Q: The target is a YgjP-like metallopeptidase domain-containing protein from Actinobacteria bacterium BACL2 MAG-121220-bin52.

Target sequence: MGEEDLYKRSLELLAKYLPECPVKPASVTWRTMSERWGSCTTVERSIRISERLNGAPGYVLDYLLVHELIHLMIADHGPAFEALLARFELGKEASAYLEGYEAGVRAGN

Starting binder: MSDVLDSLSPEALAFVIRMAFKIYARVRERLERRGQPFDITPEQMNEFLARMGQIVQSSGFRPGNEAQEAELFAMFEEALDEIIRRAARQ

Structure prediction before any mutation:
């Protein structure tokens, strides 16, 4: 999946899960990163997603995109952030996938 | 200090979130038309949400009460205007 398709997907998710959000990301790009799955630079409205997720199950990628889209408006993982993220139906499954990935890397499996 | 939003009912929290985005969009558009663009920071949005939560908690939110919702909307918009005025002093 290329960056143009990644950006297009982020807009579809923004419209679906955050229709009241008044801003759009300026960019959504793949990056090599190992210590986190994504990041958002709020001032630039730029979102970076770990290349490790290219080829991951679609719901896992979607979960991370929704997570970073919320950061366009809300910095902290407080009640408002959690209420918005809970709109995504497969959040527990996505979190379990990512935890399992990290546990597998640590165990050398 | 506990986050005031943690003490809101789910219905009150949903209302606060919806109003925060609606008011920000309205104010941002107004300022843009005046040549005074404003891009709220996440820290400012957090402050805005916290103030809205305090207002809702102290007012005893009543879902569907149009008069109260109009009064709350005015109070929320004033809270955002204060944040904007403070930012303009930098």
């Amino acid at each position: 999946m290329g960056e143009e398709d990644l950006y297009k997907r982020s807009l579809e998710l923004l419209a679906k899960y955050l229709p009241e959000c008044p801003v759009k990301p300026a960019s959504v790009t793949w990056r090599t990163m190992s210590e986190r799955w994504g990041s958002c630079t709020t001032v630039e409205r730029s979102i970076r997603i770990s290349e490790r997720l290219n080829g991951a199950p679609g719901y896992v990628l979607d979960y991370l995109l929704v997570h970073e889209l919320i950061h366009l408006m809300i910095a902290d993982h407080g009640p408002a952030f959690e209420a918005l993220l809970a709109r995504f139906e497969l959040g527990k499954e996505a979190s379990a996938y990512l935890e399992g990935y990290e546990a597998g890397v640590r165990a050398g499996n | 200090m506990s986050d005031v939003l943690d003490s809101l009912s789910p219905e009150a929290l949903a209302f606060v979130i919806r109003m925060a985005f609606k008011i920000y969009a309205r104010v941002r558009e107004r300022l843009e038309r005046r040549g005074q663009p404003f891009d709220i920071t996440p820290e400012q949005m957090n402050e805005f949400l916290a103030r809205m939560g305090q207002i809702v908690q102290s007012s005893g939110f009543r879902p569907g009460n149009e008069a109260q919702e109009a009064e709350l909307f005015a109070m929320f918009e004033e809270a955002l205007d204060e944040i904007i005025r403070r930012a303009a002093r930098q």

A: All structures and binding changes here are computed predictions, not measurements.

Q: What happens on swapping the binder's phenylalanine 38 to aspartate?

A: Predicted binding is weaker. Phe38 lies in a loop without lasting target contact, yet the variant cannot be placed confidently on the target. Contacts don't explain this; the ring may support the binder's own fold.

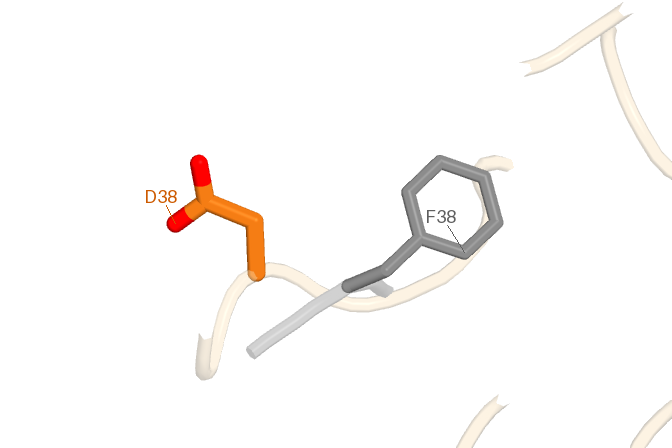
Phenylalanine 38 to aspartate, overlaid on the reference pose, with old side chains gray, new ones orange and target residues blue, though none is close enough here. Only one of the repeated predictions is pictured each time, with dashes for its possible hydrogen bonds; the text goes by what most predictions agree on, which may be fewer bonds.

Q: How about leucine 13 to arginine, alanine 25 to isoleucine and proline 42 to tyrosine together?

A: The combination is predicted to be very damaging. In the reference, Leu13 rests on the target's Pro79, Ala25 grazes its Pro22, and Pro42 meets its Thr42 and Ala75. No reliable pose remains. Added charge or bulk could spoil these contacts, but no single swap can be blamed.

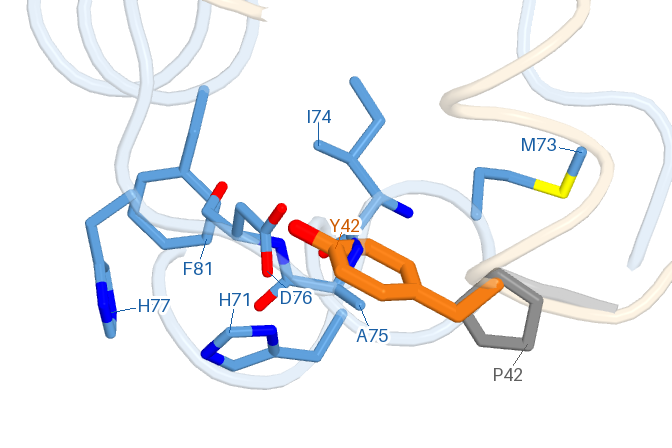
Proline 42 to tyrosine, overlaid near the target's Met73, Ile74 and Ala75.

Q: And asparagine 46 to lysine, in the third helix?

A: Predicted binding is much weaker. Asn46 hydrogen-bonds to the target's Asp76, whereas the lysine design has no dependable placement. Although opposite charges attract, this spot may need a short polar side chain more than a long positive one.

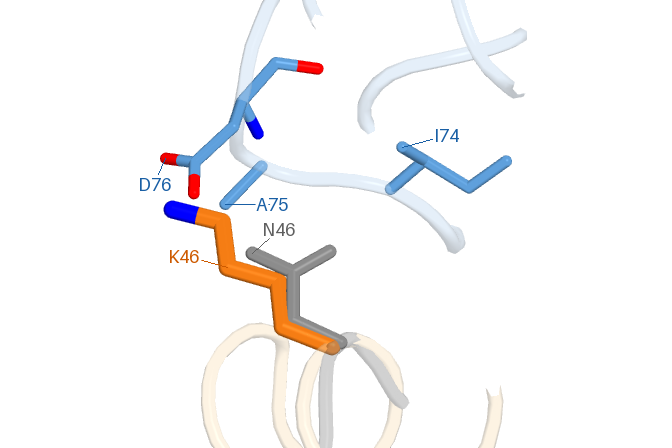
Asparagine 46 to lysine, overlaid beside the target's Ile74, Ala75 and Asp76.

Q: What does tyrosine 24 to phenylalanine do in the second helix?

A: It greatly weakens predicted binding. Tyr24 lies against the target's Pro22 and Met73, and removing just its hydroxyl leaves the pose uncertain. That group seems to matter, though these packing contacts don't show why.

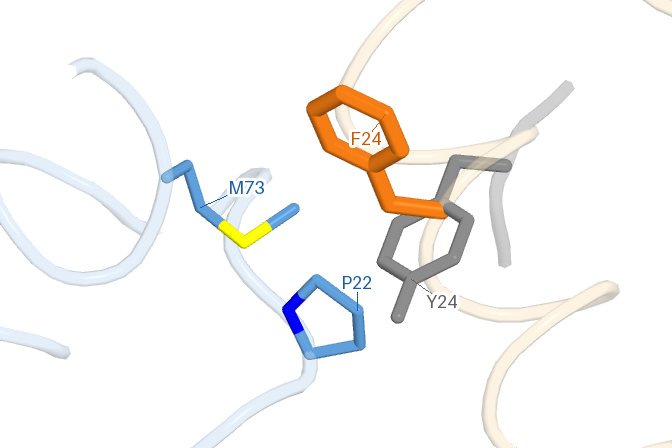
Tyrosine 24 to phenylalanine, with the target's Pro22 and Met73.

Q: Next door, what about alanine 25 to tyrosine?

A: This is predicted to be highly damaging. Ala25 only brushes the target's Pro22, and with tyrosine the complex cannot be modelled confidently. There may be too little room for a ring.

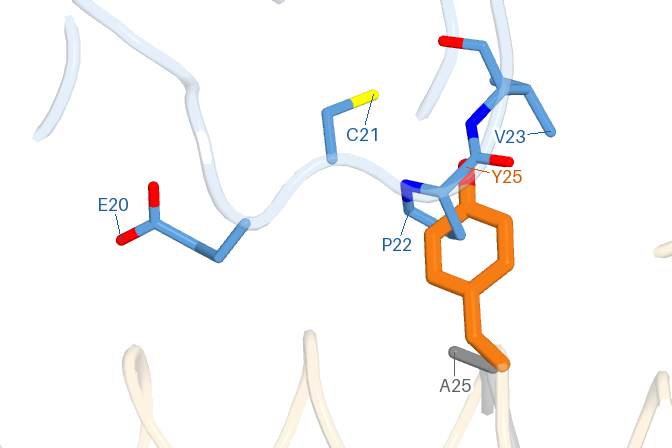
Alanine 25 to tyrosine, overlaid by the target's loop from Glu20 to Val23.

Q: Suppose we combine aspartate 3 to tryptophan, isoleucine 17 to phenylalanine and leucine 49 to phenylalanine?

A: Predicted binding becomes far weaker. Asp3 has no regular partner, Ile17 nestles against the target's Ala80 and Leu84, and Leu49 skims its Ile74 and Ala80. The variant has no trustworthy pose. The new rings could crowd the interface, but their effects can't be separated.

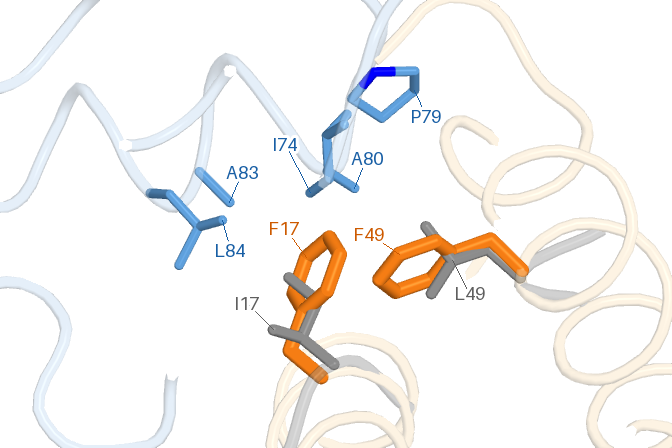
Isoleucine 17 and leucine 49 to phenylalanine, overlaid near the target's Ile74, Ala80 and Leu84.

Q: In the first helix, how does leucine 5 to lysine fare?

A: The swap is predicted to be severely damaging. Leu5 covers the target's Pro79, and with lysine the binder's position becomes unclear. Proline's nonpolar ring probably suits leucine better than a flexible, charged neighbour.

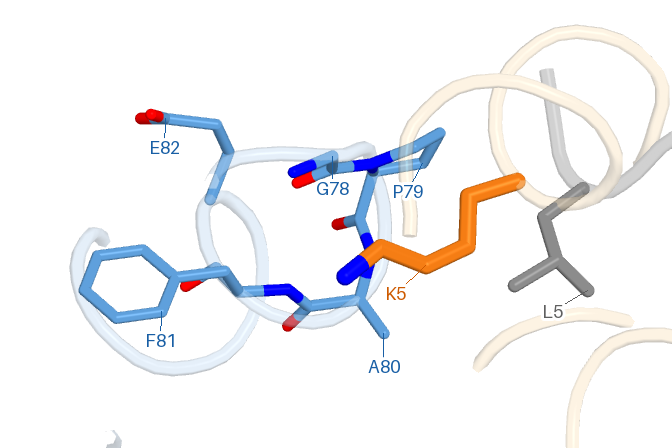
Leucine 5 to lysine, overlaid around the target's Gly78, Pro79 and Ala80.

Q: What of leucine 5 to isoleucine, with tyrosine 24 to tryptophan and proline 42 to alanine?

A: Together they make predicted binding much weaker, with no convincing pose. The original residues touch the target at Pro79, at Pro22 and Met73, and at Thr42 and Ala75, respectively. All three replacements are hydrophobic, so shape may matter, though the culprit is unknown.

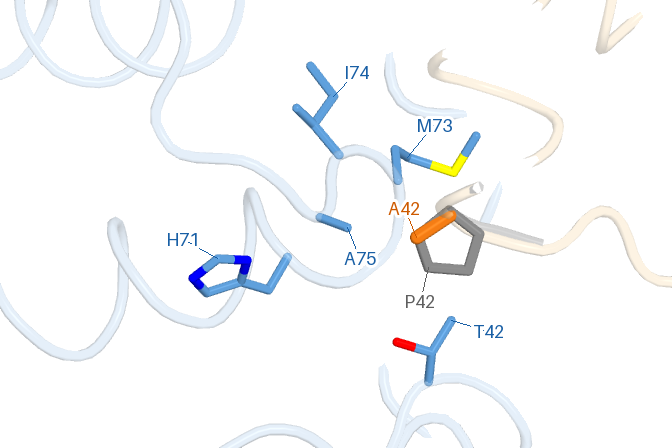
Proline 42 to alanine, overlaid near the target's Thr42, Met73 and Ala75.

Q: And isoleucine 17 to serine by itself?

A: Predicted binding is weaker. Ile17 fits against Ala80 and Leu84 on a target helix, while the serine design cannot be positioned reliably. A small polar side chain likely leaves that greasy patch poorly covered.

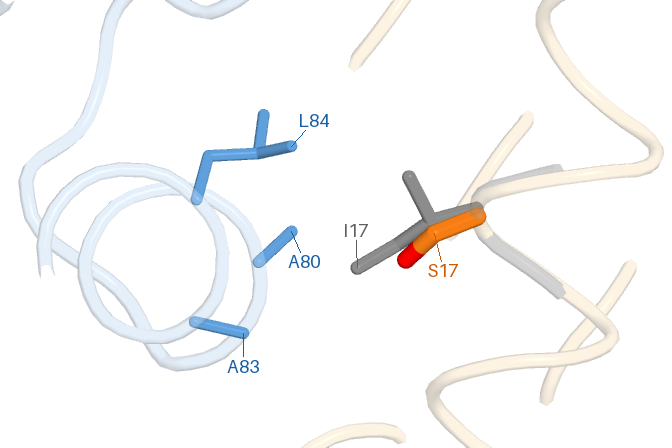
Isoleucine 17 to serine, overlaid facing the target's Ala80, Ala83 and Leu84.

Q: What if we reverse a charge, with arginine 28 to glutamate?

A: That is predicted to be very damaging. The binder's Arg28 sits near the target's Arg45, so glutamate might seem to turn repulsion into attraction. Instead the pose becomes doubtful, suggesting that arginine supplies something this charge pairing overlooks.

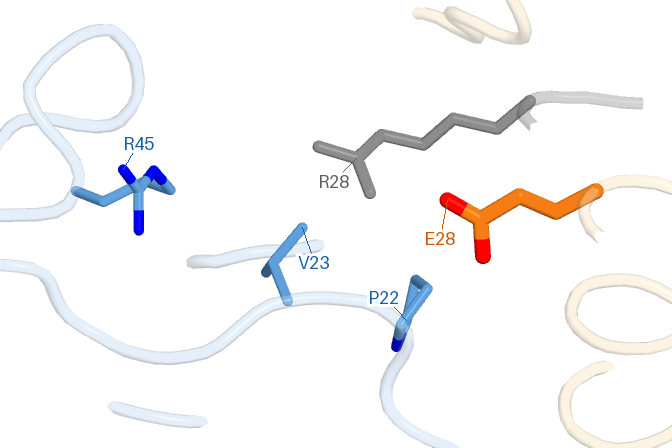
Arginine 28 to glutamate, with the target's Pro22, Val23 and Arg45.

Q: How do aspartate 6 to asparagine, arginine 28 to tyrosine and leucine 49 to glutamate do together?

A: Predicted binding is far weaker. In the reference, Asp6 touches the target's Pro79, Arg28 is near its Arg45, and Leu49 lightly meets its Ile74 and Ala80. No confident arrangement emerges. Losing arginine or putting charge beside nonpolar residues could each contribute.

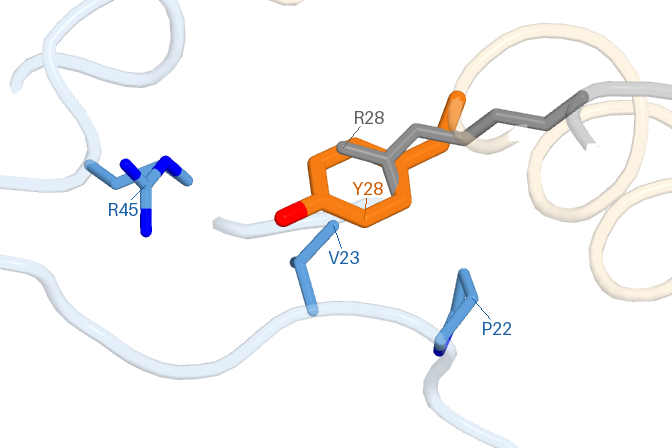
Arginine 28 to tyrosine, near the target's Pro22, Val23 and Arg45.

Q: What about phenylalanine 21 to glutamate, in the second helix?

A: The prediction is for much weaker binding. Phe21 spans the target's Glu20, Cys21, Met73 and Leu84, and without it there is no dependable pose. Glutamate would remove a broad hydrophobic contact and bring negative charge near the target's Glu20, both plausible costs.

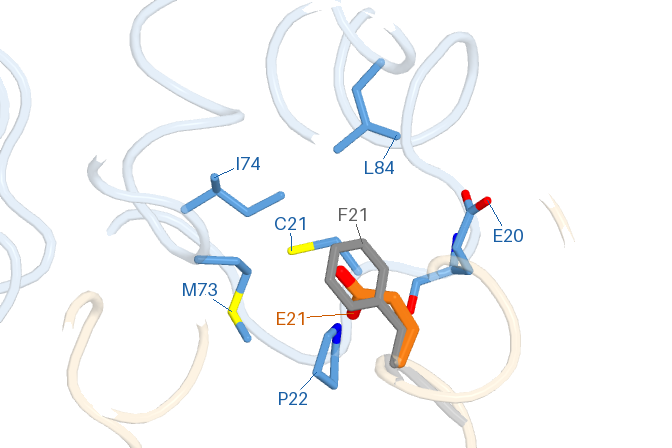
Phenylalanine 21 to glutamate, overlaid among the target's Glu20, Cys21, Met73 and Leu84.

Q: And aspartate 6 to alanine?

A: Predicted binding is stronger, and this design becomes the reference. Asp6 presses against the target's Pro79, whereas Ala6 hardly reaches it. The gain may come from removing a charge beside a nonpolar ring, or from alanine's preference for helices.

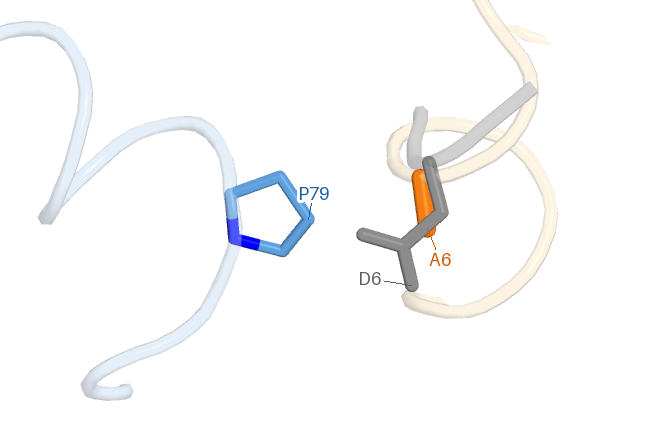
Aspartate 6 to alanine, beside the target's Pro79.

Q: With Ala6 in place, what does proline 42 to valine do?

A: It is predicted to be damaging, so proline stays. Both residues touch the target's Thr42 and Ala75, leaving no obvious explanation in the contacts. Proline's rigidity may help set up the binder's third helix.

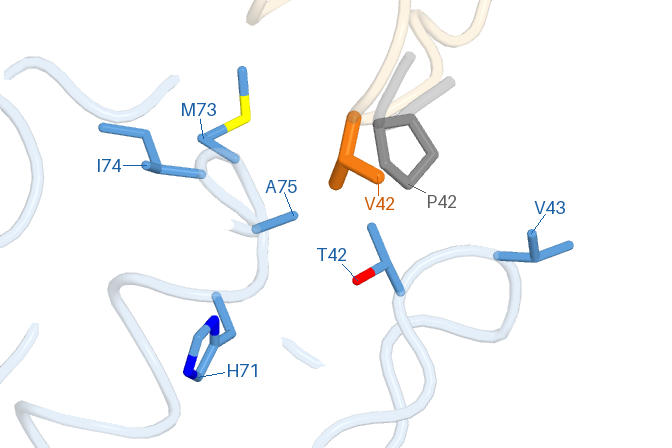
Proline 42 to valine, near the target's Thr42 and Ala75.

Q: Further along that helix, how about methionine 45 to tyrosine?

A: Predicted binding is a great deal weaker. The binder's Met45 leans on the target's Met73, and the tyrosine design finds no reliable placement. A flexible chain can presumably mould itself to this surface where a rigid ring cannot.

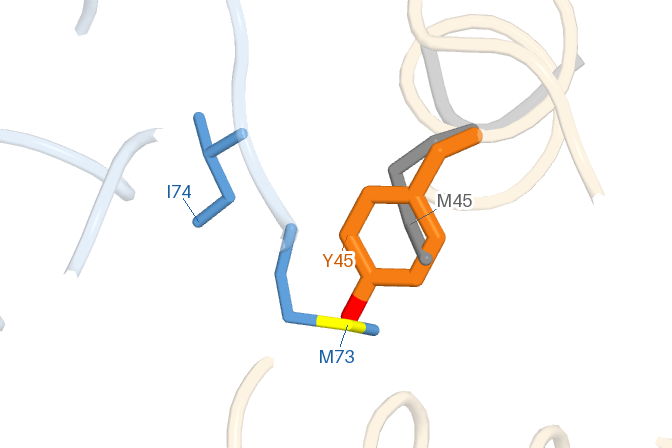
Methionine 45 to tyrosine, overlaid by the target's Met73 and Ile74.

Q: What comes of alanine 14 to methionine, in the second helix?

A: This is predicted to be advantageous and is carried into the reference. Ala14 has no consistent target contact, but Met14 reaches the target's Ala83, probably extending the hydrophobic interface. The binder's Arg18 also gains contact with the target's Glu20, while Ala25 loses its touch on the target's Pro22.

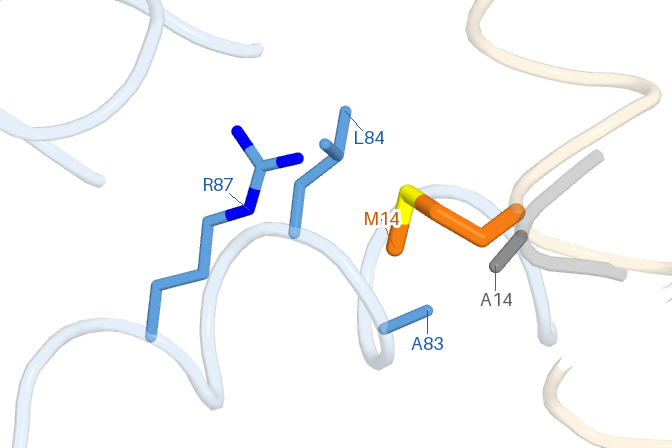
Alanine 14 to methionine, facing the target's Ala83, Leu84 and Arg87.

Q: What about methionine 1 to glycine, arginine 18 to threonine and asparagine 46 to aspartate, all at once?

A: Predicted binding is stronger, and all three join the reference. Met1 has no steady partner, whereas Gly1 forms a backbone hydrogen bond with the target's Asp76. Thr18 keeps Arg18's contact with the target's Glu20. Where Asn46 hydrogen-bonds to the target's Asp76, Asp46 bonds to the backbone of both Ala75 and Asp76 and nestles against them.

The binder's Pro42 also gains the target's Met73 and Ile74, and its Glu43 gains Ala75. A carboxylate is well suited to accepting bonds from backbone NH groups, which could explain its fit beside an acidic residue, but no swap can take the credit alone.

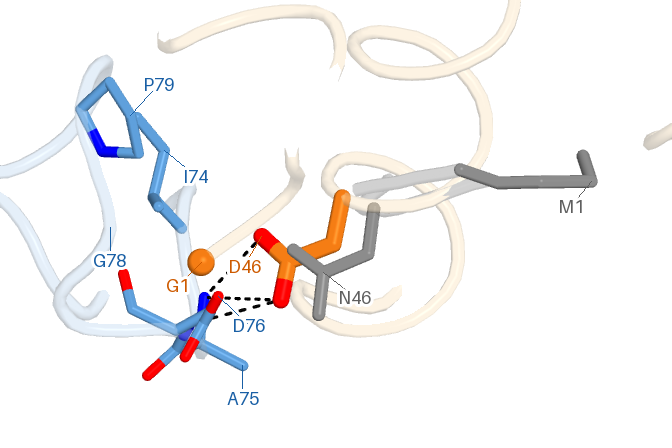
Asparagine 46 to aspartate and methionine 1 to glycine, around the target's Ala75 and Asp76.

Q: From there, what does arginine 28 to aspartate do?

A: It makes predicted binding far weaker. In this reference, Arg28 hydrogen-bonds to the backbone of the target's Pro22. Asp28 makes no lasting contact, and the binder's Asp46 loses its packing against the target's Asp76. Arginine's reach and hydrogen-bond donors seem important, which would also fit the glutamate and tyrosine designs.

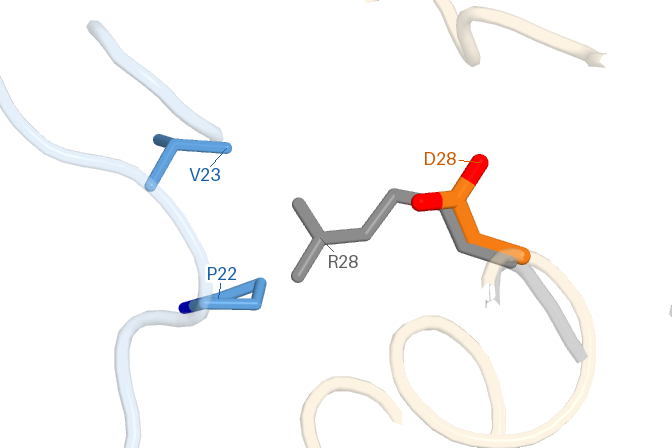
Arginine 28 to aspartate, by the target's Pro22 and Val23.

Q: And leucine 49 to aspartate?

A: The swap is predicted to be highly damaging. Leu49 now sits against the target's Ile74, and aspartate leaves the pose unresolved. Burying a charge at this hydrophobic contact is probably costly.

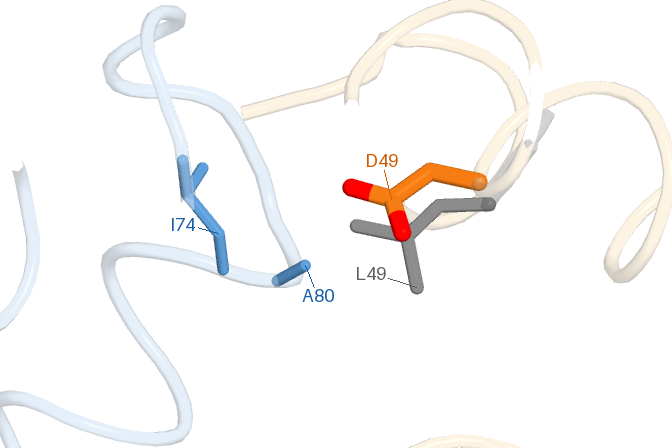
Leucine 49 to aspartate, overlaid near the target's Ile74 and Ala80.

Q: Which design is best overall?

A: It is the one carrying Gly1, Ala6, Met14, Thr18 and Asp46. Its predicted binding is much stronger than the starting binder's, and its interface is modelled with confidence.

Final sequence: GSDVLASLSPEALMFVITMAFKIYARVRERLERRGQPFDITPEQMDEFLARMGQIVQSSGFRPGNEAQEAELFAMFEEALDEIIRRAARQ

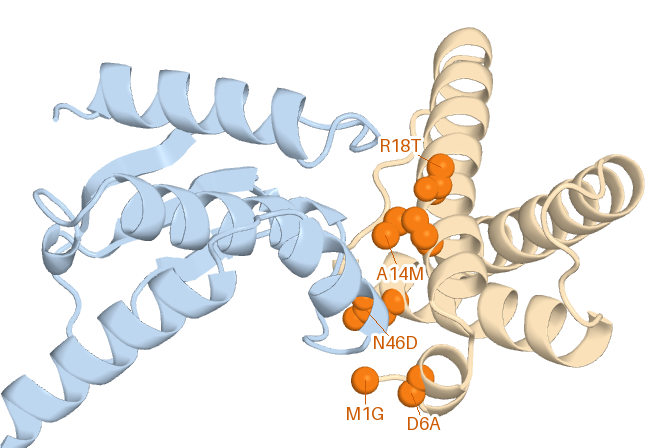
The final complex, with the target pale blue, the binder pale orange and side chains that differ from the start as orange spheres.

Q: What does this target want from a binder?

A: The predictions favor a closely fitted hydrophobic face. At its centre, the binder's Phe21 spans the target's Glu20 to Pro22, Met73, Ile74 and Leu84, while Tyr24, with its hydroxyl retained, covers Pro22 and Met73. The binder's Leu5, Leu13, Met14 and Ile17 supply nonpolar chains for the target helix from Pro79 to Leu84. On the binder's third helix, rigid Pro42, flexible Met45 and Leu49 cover the target's Met73 to Ala75.

The favored polar contacts are largely to the target's backbone: a long donor, Arg28, for its Pro22, and a short acceptor, Asp46, for its Ala75 and Asp76. Gly1 also bonds to that Asp76, though the benefits of Gly1, Thr18 and Asp46 are predicted only as a group. Alanine is preferred to aspartate at binder position 6.

The predictions argue against charges at binder positions 5, 21 and 49, serine at 17, large rings at 25 and 45, and aspartate in place of loop residue Phe38. They also warn against choosing swaps by charge pairing alone, since both lysine at 46 and glutamate at 28 give much weaker predicted binding.